One residue stands out on this patch of the target: a tryptophan, broad, aromatic and exposed on a loop. Around it lie small helix residues, several acids and a histidine. What should a binder offer such a surface? The target is ribonuclease VapC from a Puniceicoccaceae bacterium, and the binder is a nanobody, whose loops CDR1, CDR2 and CDR3 do most of the touching. Every structure here, and every rise, fall or lack of change in binding, is a computed estimate, not a measurement.

The target sequence: MEDKRVFVDTNILLAATDTDREHHADAKSFLEGSFSGAWRAFACPQIFREYLVVATRPVKNNGLGLSPAEACGNVETFQKLVQTLSEGPSSQEKLAALILRHNLKGKRIHDANLVATMEAHGLRLLKTYNPQDFRPFAQISLLGHSLNQ
The starting nanobody: DVQLVESGGGLVQAGGSLRLSCAASGFTFSDHFMYWGRQAPGKGREWVSGISADGSNTAYASSVKGRFTISRDNAKNTLYLQMNNLKPEDTALYYCVKLDLGSPGGRFDDSLFEYWGQGTQVTVSS

Structure prediction before any mutation:
Amino acid sequence: MEDKRVFVDTNILLAATDTDREHHADAKSFLEGSFSGAWRAFACPQIFREYLVVATRPVKNNGLGLSPAEACGNVETFQKLVQTLSEGPSSQEKLAALILRHNLKGKRIHDANLVATMEAHGLRLLKTYNPQDFRPFAQISLLGHSLNQ
Amino acid sequence: DVQLVESGGGLVQAGGSLRLSCAASGFTFSDHFMYWGRQAPGKGREWVSGISADGSNTAYASSVKGRFTISRDNAKNTLYLQMNNLKPEDTALYYCVKLDLGSPGGRFDDSLFEYWGQGTQVTVSS
């Protein structure tokens, strides 16, 4: 089996949860493939925290309107489908380097932290529906629906 | 209810080819990752090949890569496995499999289900 190792952005998990989101079928199929063993999916604590924030936000505010019990239950299920990577001293050092290299400020540091965590664990592939948020980070390859390239 | 009906198996000489089909019904076929599994006599189930909902991503077990090609036709709700250069070790009961993460209305079901067809026998003679 080819060993594709793919880090997933929060919007993958949100799309998988919400039948009305644009990429629902792609996100759900990707997680099904991960569970089957066709590819290896990864996330980190930041992704699950971001999911919880959006999942419990009202629908009128671009959230999912889930109860805390429902949102936490979904995170438990996701953790059976993807491997959780640690955010430790190595990723913190890489984050600082990215901030200085790209002169990053504010909320953009959250995206850099995902890249730093990937780098600390030797991951290069990021699946996201918002590739524009990650374009400055040349060390990673951005994937949409296709996991090639 | 979910139904998966495999066909296309048979007896073939080593080096030969077969094309398996799986007719799917009872669910929205185009929304789901699908895969082929097999079970040889006296052995456990083996994952063979999988394909994403829109067909854009495929994966193969190392034992079949380069010889087998998975495909799907979402308009016909049908999954395929083209098997070339067949070997005696490919002899098995082949079935298509659907996973169900069960998240209607924005909640994942904690129970993950595999739905299996009854299978189609492939026998490869020396």

Both chains are numbered sequentially. The tryptophan is the target's W39, and in the starting model the binder's F33 and N57 rest against it. The starting nanobody is the first reference; each design alters the current reference, which changes only when a design is predicted to bind better.

## Design 1: H32Q + N57L

Q: Classify the effect of H32Q + N57L on predicted binding to the target: increased, decreased or unchanged?

A: Decreased, by prediction, so the reference stays as it was. In CDR1, H32 hydrogen-bonds to the target's E32, while Q32 only grazes E32 and S29. In CDR2, the N57 side chain touches W39, S146 and L147 and hydrogen-bonds to the backbone of H145 and L147; L57 keeps only W39. Leucine cannot make side-chain hydrogen bonds, which probably contributes, but the two replacements are not separated.

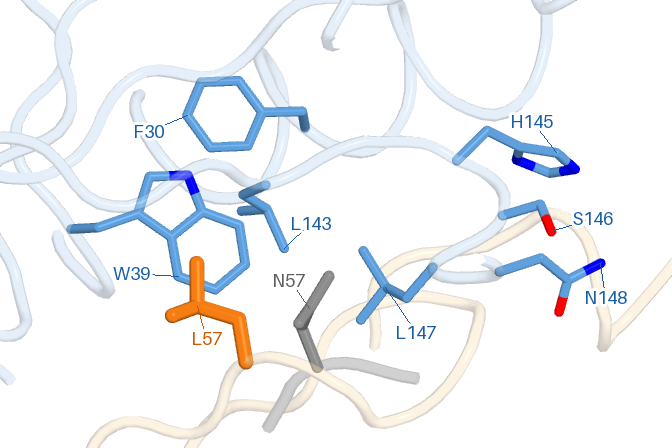
N57L in design 1, with the old side chain gray, the new one orange and target residues, including W39, H145 and L147, blue. Dashes in these pictures mark polar contacts in a single prediction; some don't hold up in repeat predictions, and the text doesn't count them.

## Design 2: A53Y + D109N

Q: What is the predicted verdict on A53Y + D109N?

A: Beneficial, according to the model, and both replacements enter the reference. A53, in CDR2, offers the target's S29 a backbone hydrogen bond. Y53 keeps that bond and adds side-chain contact with A25, D26, S29 and H145. In CDR3, residue 109 merely brushes T77 before and after. The larger tyrosine side chain plausibly helps by covering more surface, though the pair was tried together and N109 may also contribute.

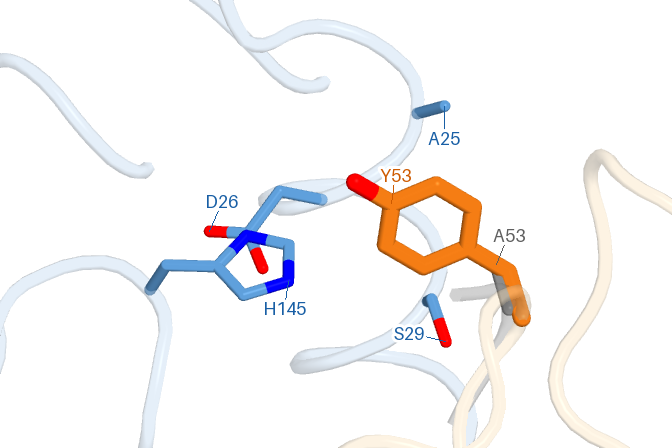
A53Y beside the target's A25, D26, S29 and H145.

## Design 3: P104L

Q: Does P104L weaken predicted binding?

A: No, the prediction is that it strengthens it, and L104 joins the reference. P104, in CDR3, has no lasting contact with the target. L104 settles against A16, T17, T77 and F78, while the binder's F108 gives up its contacts with T17, T77 and F78. G105 gains a backbone hydrogen bond to N74. The new nonpolar contact may help, but it partly replaces what F108 was already doing.

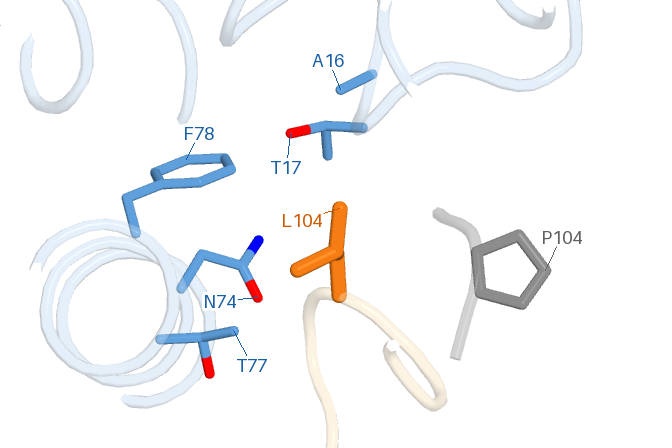
P104L near the target's A16, T17, T77 and F78, with the old binder laid onto the new pose.

## Design 4: N57Y

Q: Is N57Y likely to strengthen binding?

A: No, it probably weakens it, and by a large margin in the model; the reference keeps N57. The asparagine touches W39, S146 and L147 and hydrogen-bonds to the backbone of H145 and L147. Y57 still meets W39 and L147 and reaches K4, but loses S146 and both of those bonds. Nearby, D54 and S56 lose hydrogen bonds to H145, although Y53 gains one. The likely reason is that a bulky ring does not replace asparagine's compact, polar side chain here.

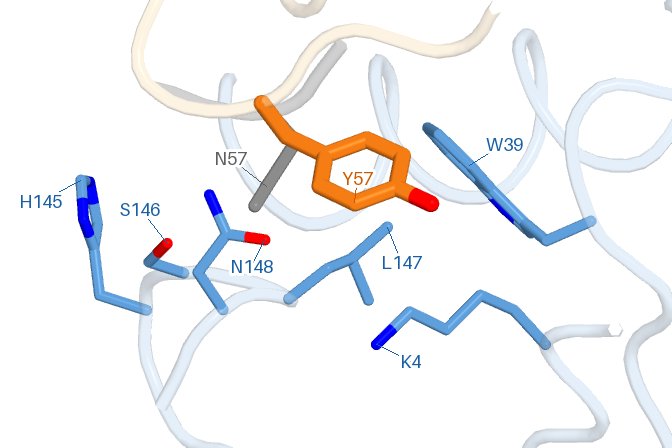
N57Y among the target's K4, W39, H145, S146 and L147.

## Design 5: S52R

Q: I hope you don't mind my asking, but does S52R reduce how well the binder is predicted to hold onto the target?

A: Yes, the predicted hold is greatly reduced, and the reference is unchanged. S52 is a small CDR2 residue that only skims the target's S29. For R52 the model gives no placement worth trusting, so its contacts cannot be described. Arginine's much greater size and its charge may be hard to accommodate, but that remains a guess.

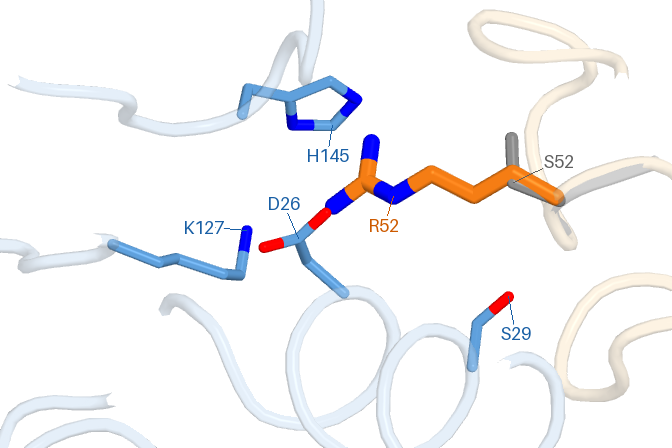
S52R laid onto the earlier design's pose, near the target's D26, S29, K127 and H145.

## Design 6: L99I

Q: Classify the effect of L99I on predicted binding: increased, decreased or unchanged?

A: Increased, the model estimates, and I99 is carried forward. Both L99 and I99, in CDR3, lie against the target's E32, F35 and S36. Elsewhere, the binder's E114 picks up contact with F35, while L104 loses A16 and G105 loses its backbone hydrogen bond to N74. These contacts do not clearly explain the gain; the two side chains are equally greasy and differ only in shape.

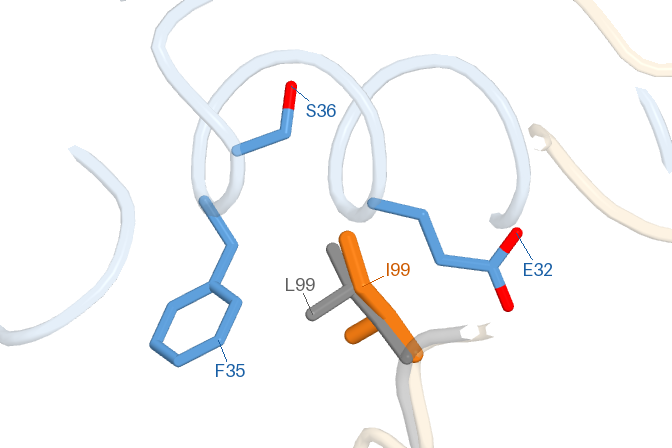
L99I against the target's E32, F35 and S36.

## Design 7: Y53L

Q: What is the predicted verdict on Y53L?

A: Detrimental, by the model's estimate, so Y53 stays in the reference. L53 still touches A25, D26 and S29 and keeps the backbone hydrogen bond to S29. Around it, N57 loses its hydrogen bond to the backbone of H145, while D31 gains contact with A25 and F33 a backbone hydrogen bond to S29. Leucine is smaller and lacks tyrosine's aromatic ring and hydroxyl, which may account for the loss.

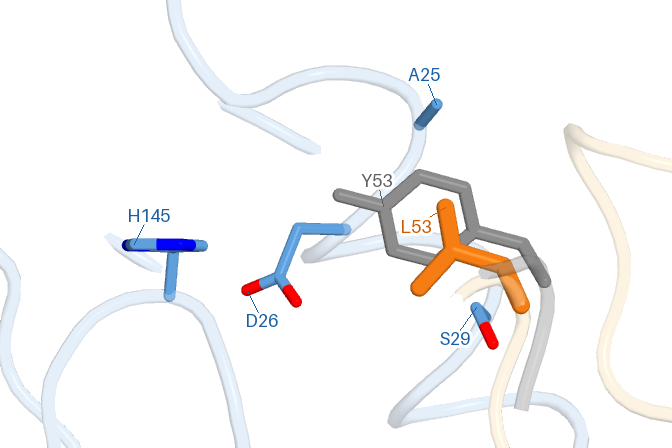
Y53L beside the target's A25, D26, S29 and H145.

## Design 8: L104Q

Q: Does L104Q weaken predicted binding?

A: No, predicted binding looks unaffected, and the reference keeps L104. In the current reference that leucine only skims A16 and T17, and Q104 has no lasting contact at all. Small gains appear elsewhere: W47 meets M1, F108 meets A16, and G106 makes a backbone hydrogen bond to N74. With so little contact to lose, a polar side chain is plausibly tolerated.

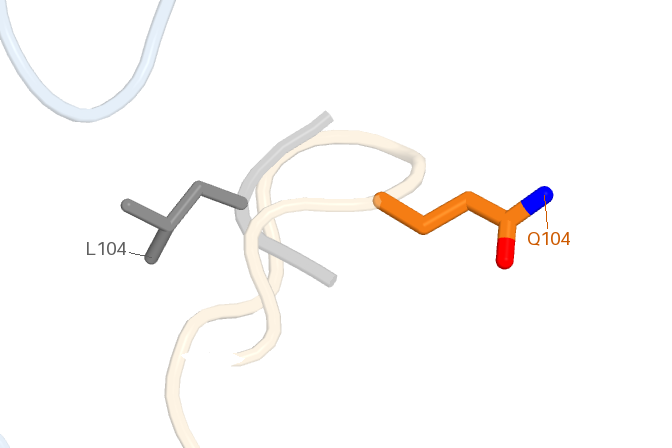
L104Q, with the old binder laid onto the new pose and no target residue close enough to be drawn.

## Design 9: S56K + F108M

Q: Is S56K + F108M likely to strengthen binding?

A: No, the pair is probably neutral, and neither replacement is adopted. In CDR2, S56 grazes the target's H145, whereas K56 grazes N148. In CDR3, F108 and M108 both rest against G73, and L104 regains A16. Methionine, like phenylalanine, is large and nonpolar, which may be why that contact survives. The pair cannot show whether each change is neutral or two effects cancel.

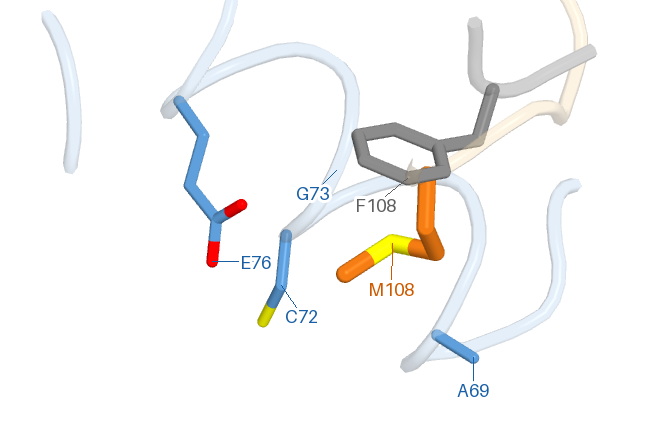
F108M near the target's A69, C72, G73 and E76, with the old binder laid onto the new pose.

## Design 10: L101I

Q: I hope you don't mind my asking, but does L101I reduce the predicted hold on the target?

A: No, the predicted hold is unaffected, and L101 remains in the reference. This CDR3 leucine sits against the target's L31, E32 and L81. I101 keeps E32 and L81 and exchanges L31 for K28. The two side chains match in size and greasiness, so a similar result is unsurprising.

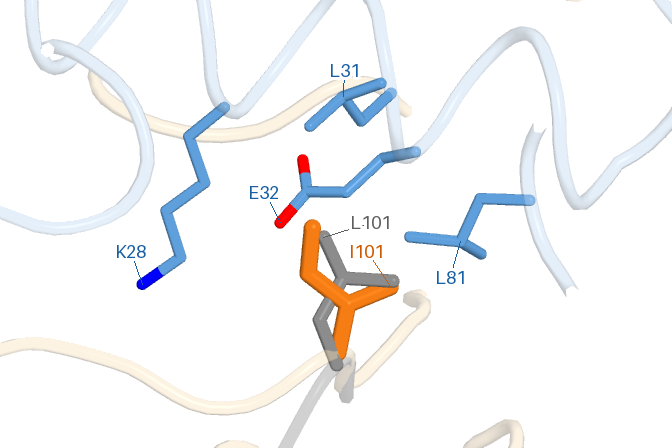
L101I among the target's K28, L31, E32 and L81.

## Design 11: L101P

Q: Classify the effect of L101P on predicted binding: increased, decreased or unchanged?

A: Decreased, in the model's ranking, leaving the reference alone. P101 gives up the firm contacts with L31, E32 and L81 and only skims E32 and T77. The binder's H32 also loses its contact with E32, though G105 gains a backbone hydrogen bond to N74. Proline's smaller, rigid side chain seems a poor stand-in for leucine here.

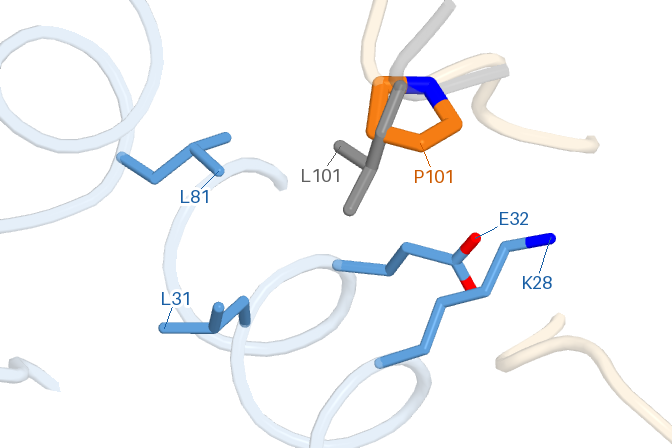
L101P near the target's K28, L31, E32 and L81.

## Design 12: L104I

Q: What is the predicted verdict on L104I?

A: Neutral, as far as the model can tell, so L104 stays. The reference leucine only grazes A16 and T17, while I104 sits firmly against A16, T77 and F78. That extra nonpolar contact brings no predicted gain, and the contacts do not say why.

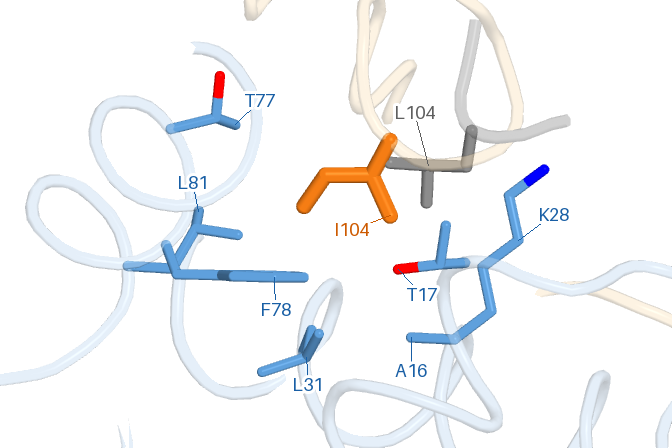
L104I near the target's A16, T17, T77 and F78.

## Design 13: Y35H

Q: Does Y35H weaken predicted binding?

A: Yes, the model predicts a large loss, and the reference retains Y35. This CDR1 residue touches the target's S36 as either tyrosine or histidine. The listed losses are at its neighbors: W47 no longer hydrogen-bonds to S36, and L112 no longer touches L81. Histidine is smaller and more polar, which may disturb the surroundings, but the contacts alone do not explain so large a drop.

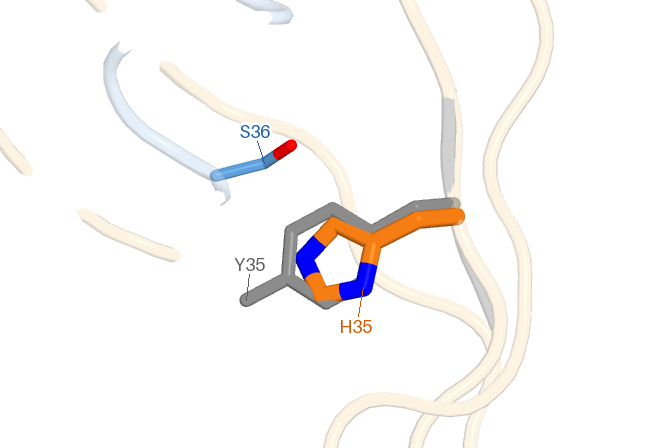
Y35H facing the target's S36.

## Design 14: Y53V + D110V

Q: Is Y53V + D110V likely to strengthen binding?

A: No, it probably weakens it severely, and the reference stands. The whole predicted pose shifts. V53 loses tyrosine's contacts with A25, D26 and S29 and the backbone hydrogen bond to S29. D110, in CDR3, has no lasting contact, whereas V110 touches N74, T77 and F78 and makes a backbone hydrogen bond to N74. Valine is far smaller than tyrosine, a plausible handicap at 53, but the replacements came together and the blame cannot be divided.

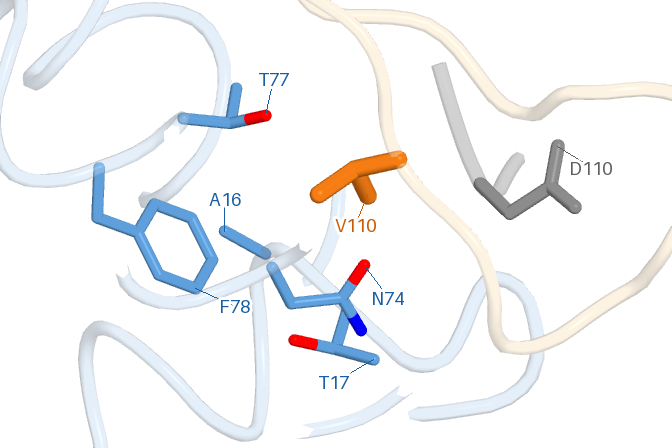
D110V near the target's N74, T77 and F78, with the old binder laid onto the new pose.

## Design 15: L101R

Q: I hope you don't mind my asking, but does L101R reduce the predicted hold on the target?

A: Yes, the hold is predicted to fall sharply, so L101 stays. R101 forms a salt bridge with E32 and touches K28, but abandons L31 and L81. Elsewhere, H32 loses contact with E32, N57 with S146 and E114 with F35. The salt bridge evidently does not compensate in the model, perhaps because a charged side chain suits the greasy L31 and L81 poorly.

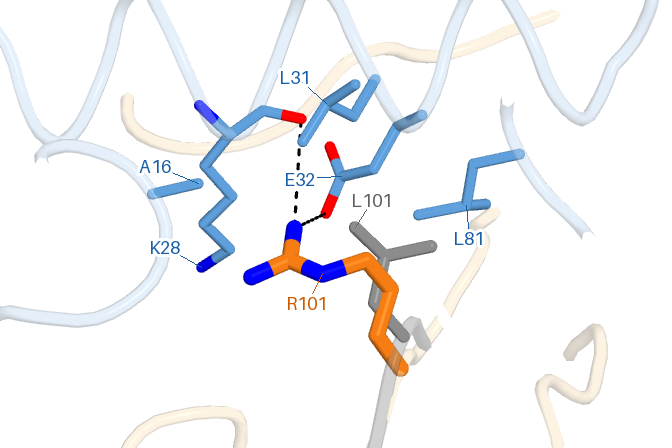
L101R among the target's K28, L31, E32 and L81.

## Design 16: L112D

Q: Classify the effect of L112D on predicted binding: increased, decreased or unchanged?

A: Decreased, on the model's estimate, and the reference keeps L112. This CDR3 leucine rests against F35, T77, K80 and L81; D112 has no lasting contact with any of them. H32 also loses E32, while W47 gains M1 and G102 a backbone hydrogen bond to K28. A small, charged aspartate is probably a poor partner for the nonpolar F35 and L81.

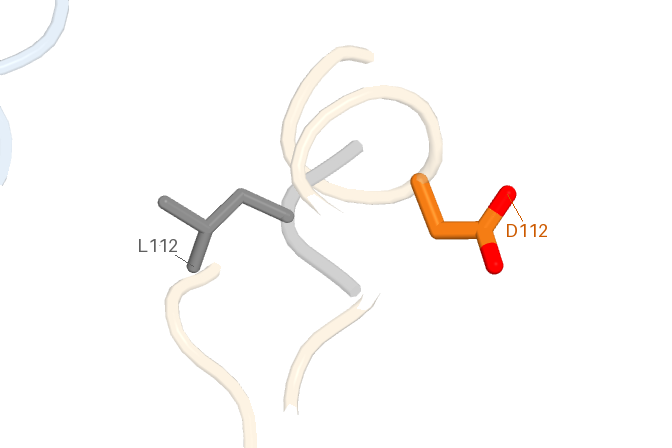
L112D, with the old binder laid onto the new pose and no target residue close enough to be drawn.

## Design 17: L104S

Q: What is the predicted verdict on L104S?

A: Neutral, the model suggests, so the reference does not change. S104 loses the leucine's light touch on A16 and T17. F108 takes up contact with both, and G106 gains a backbone hydrogen bond to N74. Those shifts may offset the little that is lost.

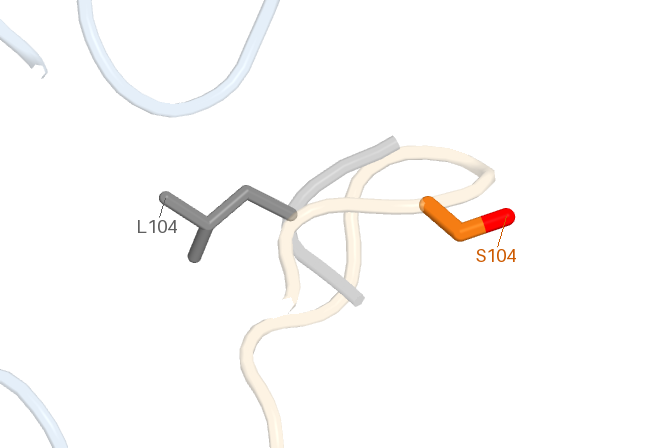
L104S, with the old binder laid onto the new pose and no target residue close enough to be drawn.

## What the target wants

Q: Which design ends up best, and what does it teach?

A: The best is the reference set at design 6, carrying A53Y, D109N, P104L and L99I, and it is predicted to bind far better than the start.

The final nanobody: DVQLVESGGGLVQAGGSLRLSCAASGFTFSDHFMYWGRQAPGKGREWVSGISYDGSNTAYASSVKGRFTISRDNAKNTLYLQMNNLKPEDTALYYCVKIDLGSLGGRFNDSLFEYWGQGTQVTVSS

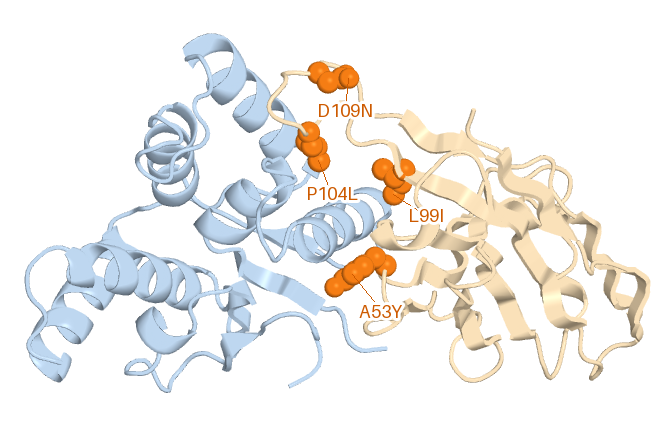
The whole final complex, target pale blue and binder pale orange, with the side chains that differ from the start shown as orange spheres.

In CDR2, the predictions favor a large aromatic at 53, beside A25, D26 and S29: leucine does worse, and valine fails in a pair. They favor asparagine at 57, where the side chain meets W39 and bonds to the backbone of H145 and L147; tyrosine is much worse, and leucine does worse alongside H32Q. Arginine at 52 is best avoided.

In CDR1, tyrosine at 35 is strongly preferred over histidine. H32 and F33 both engage the target's E32, and F33 also covers W39, but F33 was never varied and H32 only in a pair.

In CDR3, position 101 wants a greasy side chain against E32 and L81: leucine and isoleucine are equivalent, proline is worse and arginine much worse, even with its salt bridge. Position 112 favors leucine over aspartate, and 99 isoleucine over leucine. Position 104 is forgiving: leucine improves on proline, yet isoleucine, glutamine and serine do about as well as leucine, so losing the proline may matter more than what replaces it.